# A minibinder against a Sutterella rhodanese domain

A lone tryptophan sits in a loop at the binding site, among arginines, acidic residues and threonines. The target is a rhodanese domain-containing protein from Sutterella, and the binder is a helical miniprotein of 73 residues. All structures and binding effects here are computed, so however believable they seem, none has been measured.

Target sequence: MPAMPLFISVSEAASLPNRCFIDVRSRVVHGWDALGAYSKGHIAGAQFLAFDRVFARDPIFELGRHPWPDRRTVAAHLLGVLGPAGNALSRVIFYDDGGMNFAARAALCARWAGFTNAQILDGGLSAWARCGLPLDEGAPVAADHPAVERVNDFLRQTIAGAVPQMLGKAAFFNAVKQDDRLVIDGRPRERFAGRTETLDARPGHVPGAVNRPATENLDADGSLKSREALRREWGAVIGRRDPRSIVQMCGSGVAACLNAAALDTAGILPIAEAVLYPGSWSQWAADSNLPAEIGCRDTAE

Starting binder: SEAEEYIKRAEELRKKFEELVKNGDNDAEKVLYQIAVNLYYADPEQAKRLAEKFLKFIEKYNPKYKFMFLEYV

Computed backbone of the complex, before any changes:
């Protein structure tokens, strides 16, 4: 059965009678005042979840900058903000500033945890505000933690959800060494090429990786490109390689989620078949024994 | 000082970026990245003020560039 689409337009989202907007705005560097940003203005009625606490874990030297969260953590926080009526079928619409990297990561984490109707607001807060749609101000209403038994029941009942497969560093290294996967790196071109590096231990990219900056999935106004444009562009990136061989990475496994969502939307690779390397460049680069390349590579061919 | 030189370079690059965007020149992406690098090494308070001013310009002309910039800062 076809899953609910990962992306929802601002106009469609604004017209829904029952849905939960969740603000997950963040930055690539930890410590950004997301709560302050929410308080200054957010989509009317939106809830708030701190991206770094719910859809990532604290950085640990060996795990990269945005380690993948615990399923229990995601479920508990989502049930908390959804309230007593919240369940696996709740319409949850994540948004960020509009680049959709953080919203895509949150939506994939939510679906992985069992929330099958989790979506990404196309164009995020930027698009919402440009349409003149309502904003609220002020601190979020404190969400209670749901009862342990409710979280246990949810996790027991939803373990069969469609999820991307996630590779650890060892499995990913073997895939690179054997050259049997197409590694897609969603980082900005200048960082992939190794022209500078201000976030991670070394410049460059994983040997043999192909660069598809996640922002290339967007039109100039920040909205997702049409299905036809995504199919054409991703077709050129992938060439004759099998899309099922793709492993998505980036700096820390956030932008990779947008690339995976774009392939699903384009009809090239369903999200249930997606493979991610969440440790990404932040984890790979931290190990001085692992090789690195510099320069551009925009296609598999 | 060295920090003051980074903020001066960021301002020069900002003006160059605005010209490239208005002309539709694809080199705008490279300049955007260079702005972010110079702001990284600049005085934090001056960098914050310049980044805020710059983001308002980008949002008005090309929101996609805003999201690209935010991946660096």
């Amino acid at each position: 059965m076809p899953a609910m689409p990962l992306f929802i337009s601002v106009s469609e989202a604004a017209s829904l009678p029952n849905r939960c907007f969740i603000d997950v705005r963040s930055r690539v560097v930890h410590g950004w005042d997301a709560l302050g940003a929410y308080s200054k203005g957010h989509i009317a009625g939106a809830q708030f979840l701190a991206f770094d606490r719910v859809f990532a874990r604290d950085p640990i030297f060996e795990l990269g900058r945005h380690p993948w969260p615990d399923r229990r953590t995601v479920a508990a926080h989502l049930l908390g903000v959804l309230g007593p009526a919240g369940n696996a079928l709740s319409r949850v619409i994540f948004y960020d500033d509009g680049g959709m990297n953080f919203a895509a990561r949150a939506a994939l984490c939510a679906r992985w945890a069992g929330f099958t109707n989790a979506q990404i607001l196309d164009g995020g807060l930027s698009a919402w505000a440009r349409c003149g749609l309502p904003l609220d101000e002020g601190a979020p209403v404190a969400a209670d933690h749901p009862a342990v038994e409710r979280v246990n029941d949810f996790l027991r009942q939803t373990i069969a959800g469609a999820v991307p497969q996630m590779l650890g560093k060892a499995a990913f290294f073997n895939a690179v060494k054997q050259d049997d996967r197409l590694v897609i790196d969603g980082r900005p071109r200048e960082r992939f090429a190794g022209r500078t590096e201000t976030l991670d231990a070394r410049p460059g990219h994983v040997p043999g990786a192909v660069n598809r900056p996640a922002t290339e999935n967007l039109d100039a106004d920040g909205s997702l490109k049409s299905r036809e444009a995504l199919r054409r562009e991703w077709g050129a990136v992938i060439g004759r390689r099998d899309p099922r061989s793709i492993v998505q990475m980036c700096g820390s496994g956030v932008a990779a989620c947008l690339n995976a969502a774009a392939l699903d939307t384009a009809g090239i690779l369903p999200i249930a078949e997606a493979v991610l390397y969440p440790g990404s460049w932040s984890q790979w680069a931290a190990d001085s024994n692992l090789p690195a390349e510099i320069g551009c590579r925009d296609t598999a061919e | 000082s060295e920090a003051e030189e980074y903020i001066k370079r960021a301002e020069e690059l900002r003006k160059k970026f605005e010209e490239l965007v208005k002309n539709g020149d694809n080199d705008a992406e490279k300049v955007l990245y260079q702005i972010a690098v110079n702001l990284y090494y600049a005085d934090p308070e001056q960098a914050k003020r310049l980044a805020e001013k710059f983001l308002k310009f980008i949002e008005k002309y090309n929101p996609k560039y805003k999201f690209m910039f935010l991946e660096y800062v």

Each variant is made from the best design so far, called the reference, and compared with it. Target residues are labelled as such; all others are the binder's.

## Helix 4 and the binder's tip

What do P63->A and L70->E do in helix 4? Prediction: affinity falls sharply. In the starting design, P63 rests against target D221, and L70 against target R27 and D97. The variant cannot be placed reliably, so its contacts are unknown, but a glutamate near target D97 could be repelled.

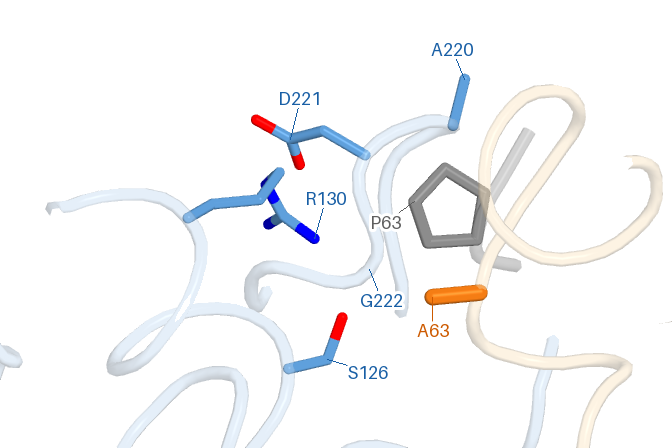
P63->A laid onto the reference pose near target D221, with the old side chain gray, the new one orange and target residues blue. The close-ups each come from a single predicted structure, whose polar contacts are dashed; the description keeps to bonds found in a majority of the models.

What if P63->V accompanies L70->E instead? Prediction: affinity again drops steeply. No dependable pose emerges. Suspicion falls on the shared glutamate, although both variants also lose the proline. The starting design remains the reference.

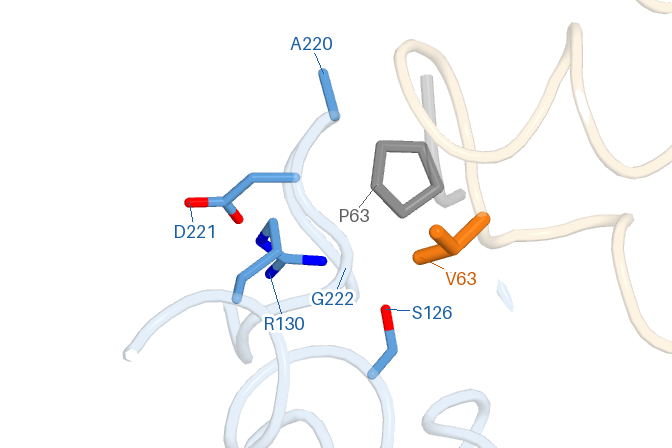
P63->V laid onto the reference pose near target R130, A220 and D221.

How do E71->M and V73->F fare at the binder's tip? Prediction: the pair is strongly unfavorable. E71 hydrogen bonds to target N101 and lies against target P188, while V73 only grazes target R27 and V28. The variant's pose is uncertain, but methionine is a poor hydrogen-bond partner and phenylalanine may crowd the loop.

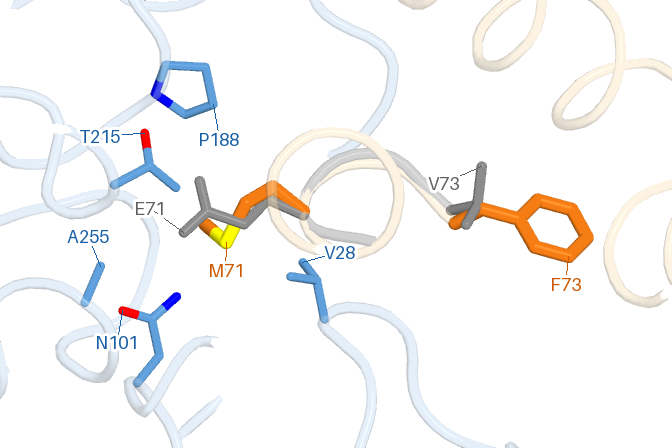
E71->M and V73->F with target V28, N101 and P188.

What follows from P63->G with M68->P? Prediction: affinity decreases greatly. The reference has P63 against target D221 and M68 against target T215; the variant finds no convincing placement. Flexible glycine and a mid-helix proline could both unsettle helix 4. The pair is not kept.

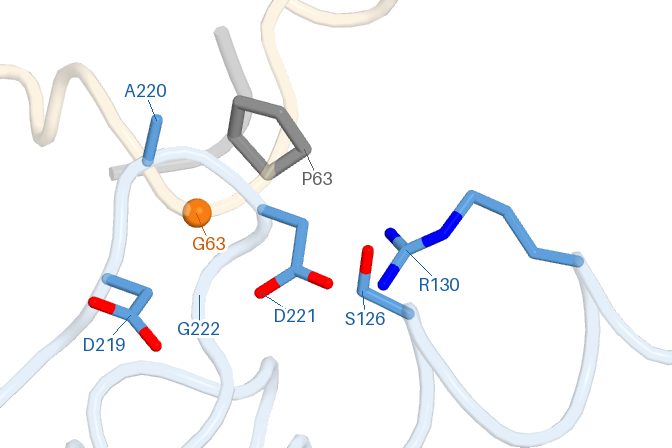
P63->G laid onto the reference pose near target A220, D221 and G222.

## Side chains of helices 2 and 4

What happens with Y33->A in helix 2 and K66->H in helix 4? Prediction: affinity rises markedly. Y33 lay against target E190 and T196 and hydrogen bonded to the latter; alanine keeps only the E190 contact. Residue 66 has no lasting contact in either form.

M68 leaves target T215, but K30 reaches target E190, and E29 and Y72 hydrogen bond to the backbone of target R189 and E190, respectively. Removing the ring may let helix 2 settle closer, though the two effects cannot be separated. This variant becomes the reference.

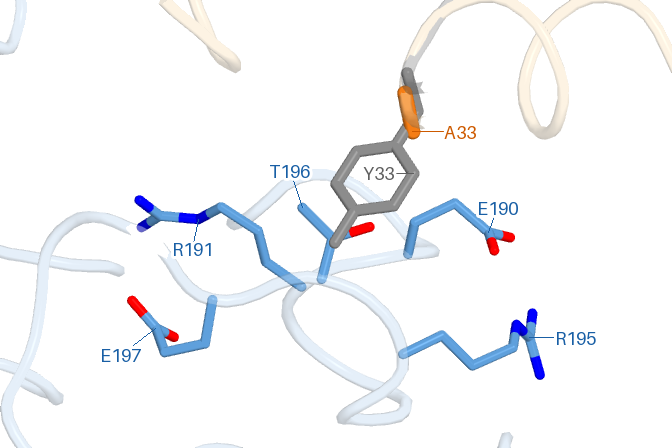
Y33->A beside target E190 and T196.

What does F67->A do alone in helix 4? Prediction: affinity increases. The ring covered target D97, G98, G99 and G222, whereas alanine just brushes target G99, T215 and L218. Elsewhere, E52 gains a salt bridge to target R27 and a hydrogen bond to target W32, the site's tryptophan, and A33 meets target T196.

E29 loses its backbone hydrogen bond and K64 lets go of target L218. The ring may have been propping the binder away from better contacts. A67 is carried forward.

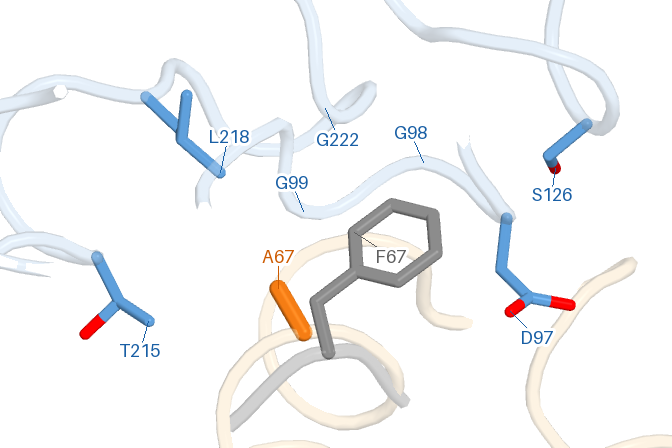
F67->A near target D97, G98, G99 and G222.

And Y40->S in helix 2, with N62->S in the loop before helix 4? Prediction: the variant outperforms the reference in silico. Serine 40 touches target T198 as the tyrosine did, and V37 now joins it. S62 skims target A220, where N62 had no stable contact. A closer fit at target T198 may outweigh E29 approaching the like charge of target E190. Both serines enter the reference.

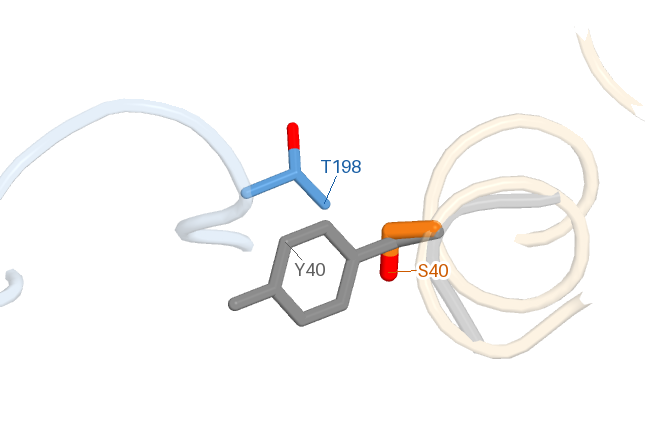
Y40->S beside target T198.

## Helix 4 and its neighbors

How does the binder take L70->N with V73->I? Prediction: affinity decreases. L70 lay against target R27, while asparagine makes only glancing contacts there and nearby. I73 keeps the backbone hydrogen bonds that V73 now makes to target V28 and V29, and adds contact with target R27. Losing leucine's nonpolar surface is the likelier cost, and the reference stands.

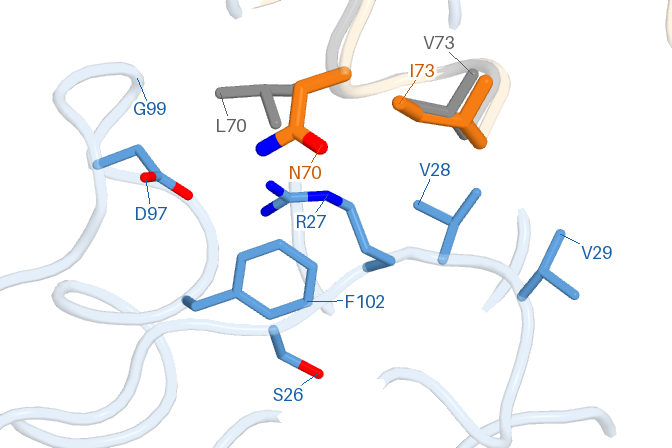
V73->I and L70->N near target R27, V28, V29 and D97.

What about A33->V with E71->K? Prediction: this variant badly underperforms in silico. No trustworthy pose remains. Valine adds branching where A33 meets target E190 and T196, and lysine reverses the charge that faced target N101. Either could be responsible.

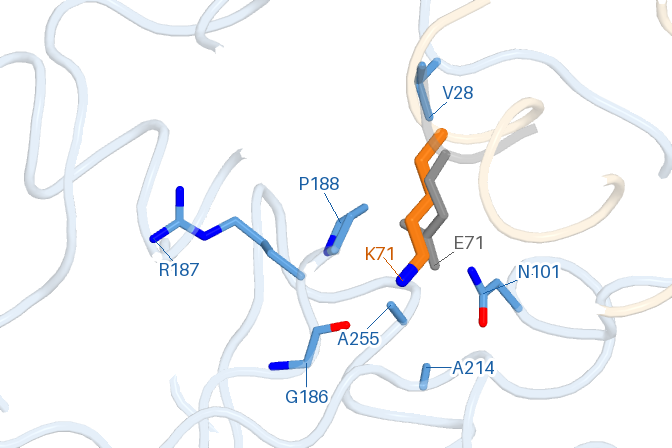
E71->K laid onto the reference pose near target N101 and P188.

What does A67->F do in the present reference? Prediction: affinity falls a long way. The ring trades alanine's light contacts for its old place on target D97, G98, G99 and G222. Y72 gains contacts, but E52 loses its salt bridge to target R27 and V37 leaves target T198. Position 67 has now been changed alone in both directions, and alanine is favored each time.

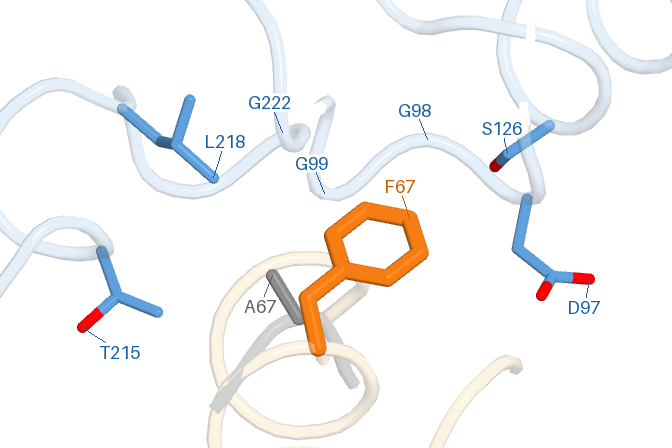
A67->F near target D97, G98, G99 and G222.

Where does N38->T in helix 2, paired with P63->A, lead? Prediction: affinity is essentially unchanged. Residue 38 stays clear of the target, and A63 meets target D221 as proline did. K64 loses target A220, while E71 gains a backbone-mediated hydrogen bond with target R191. The reference stays. Since alanine is tolerated here, L70->E probably caused the earlier losses, albeit in a different background.

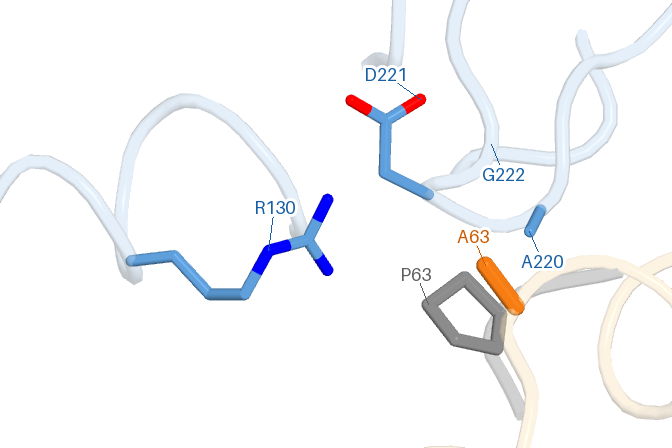
P63->A beside target A220 and D221.

What comes of K48->A in helix 3 with E71->Q? Prediction: affinity holds about level. Residue 48 gives up a faint contact with target G31, and K64 loses its backbone bond to target A220. Q71 still lies on target P188 and hydrogen bonds to the backbone of target G186 instead of target N101. Position 71 thus seems able to do without its charge. Neither replacement is adopted.

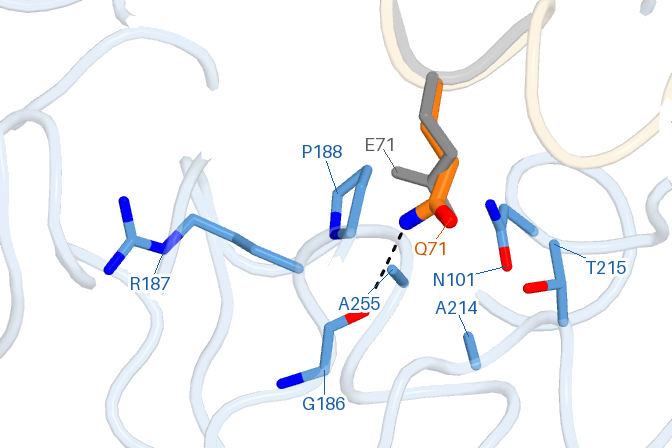
E71->Q among target N101, G186 and P188.

## Helix 2 opposite target R189 and E190

What is the effect of A33->E with E71->V? Prediction: the combination is highly unfavorable. E33 loses target T196 and sets its negative charge beside target E190. V71 keeps target P188 but has no side-chain hydrogen bond. E29 also loses its salt bridge to target R189, and new packing elsewhere apparently cannot compensate.

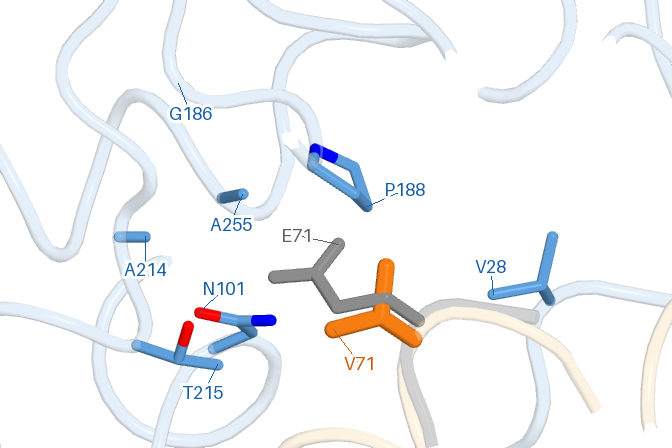
E71->V near target N101 and P188.

How do E29->Y and V73->W compare with the reference? Prediction: affinity decreases substantially. Y29 leans on target E190 but gives up the salt bridge to target R189. W73 loses the backbone bonds to target V28 and V29, and K30, A33 and V37 all shed contacts. Both ends of the interface seem to loosen.

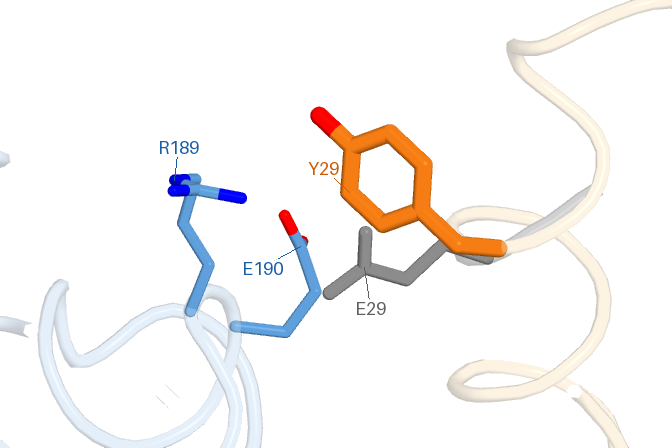
E29->Y beside target R189 and E190.

What about A33->H with E52->Q in helix 3? Prediction: affinity is far lower. H33 keeps target E190 but loses target T196. Q52 holds neither target R27 nor W32, and L55 also slips off target R27. Bulk at 33, lost charge at 52, or both may be the cause.

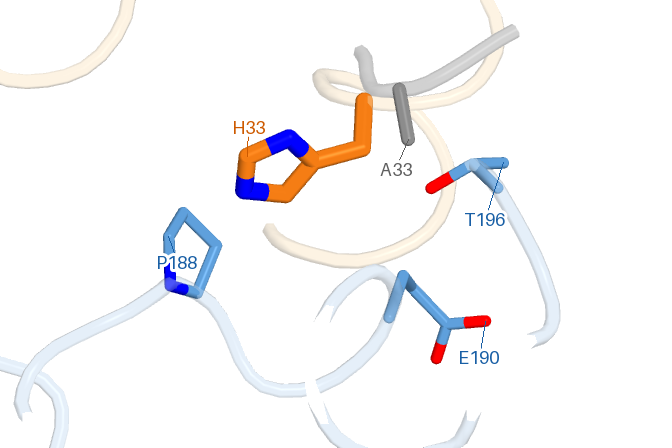
A33->H near target E190 and T196.

What if E29->R accompanies E52->Q? Prediction: the variant underperforms by a wide margin in silico. It cannot be placed with confidence. The glutamates paired with target R189 and R27 are both gone, and R29 would face a like charge in target R189. The reference stays.

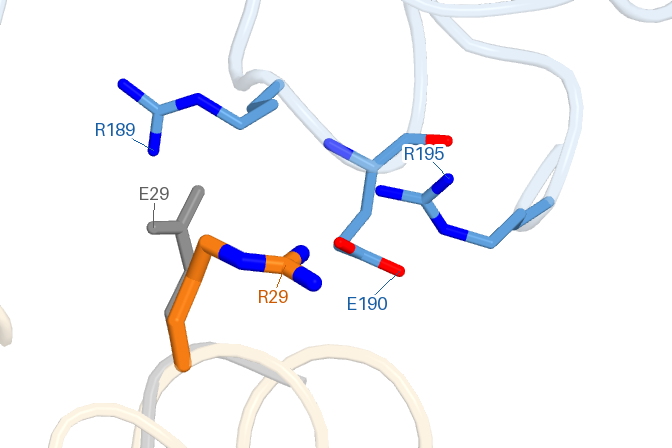
E29->R laid onto the reference pose near target R189 and E190.

## What this target wants

The best design carries Y33->A, Y40->S, N62->S, K66->H and F67->A. Its interface is modelled with confidence, and its predicted affinity is far above the starting design's.

Final binder: SEAEEYIKRAEELRKKFEELVKNGDNDAEKVLAQIAVNLSYADPEQAKRLAEKFLKFIEKYSPKYHAMFLEYV

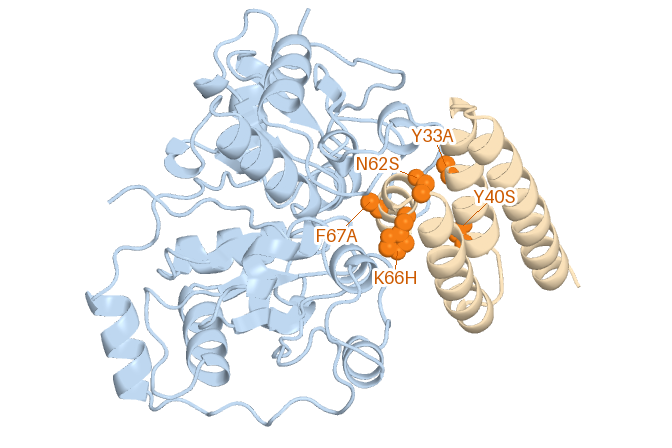
The final complex, with the target pale blue, the binder pale orange and the side chains that differ from the start as orange spheres.

The predictions favor small side chains where the starting binder had rings: alanine at 67, facing the target's glycine-rich stretch, and probably alanine at 33 and serine at 40, near target T196 and T198. Only position 67 was tested alone.

They also favor glutamates at 29 and 52 for target R189 and R27, with E52 additionally holding target W32. K64 pairs with target E216 throughout the changes that were kept. Leucine suits position 70, glutamate or glutamine supplies a hydrogen bond at 71, and a modest side chain at 73 lets the backbone pair with target V28 and V29.

The models argue against phenylalanine at 67 and, from paired replacements, against larger residues at 33, polar ones at 70, nonpolar or positive ones at 71, aromatics at 73, proline within helix 4, and removing either glutamate that pairs with a target arginine.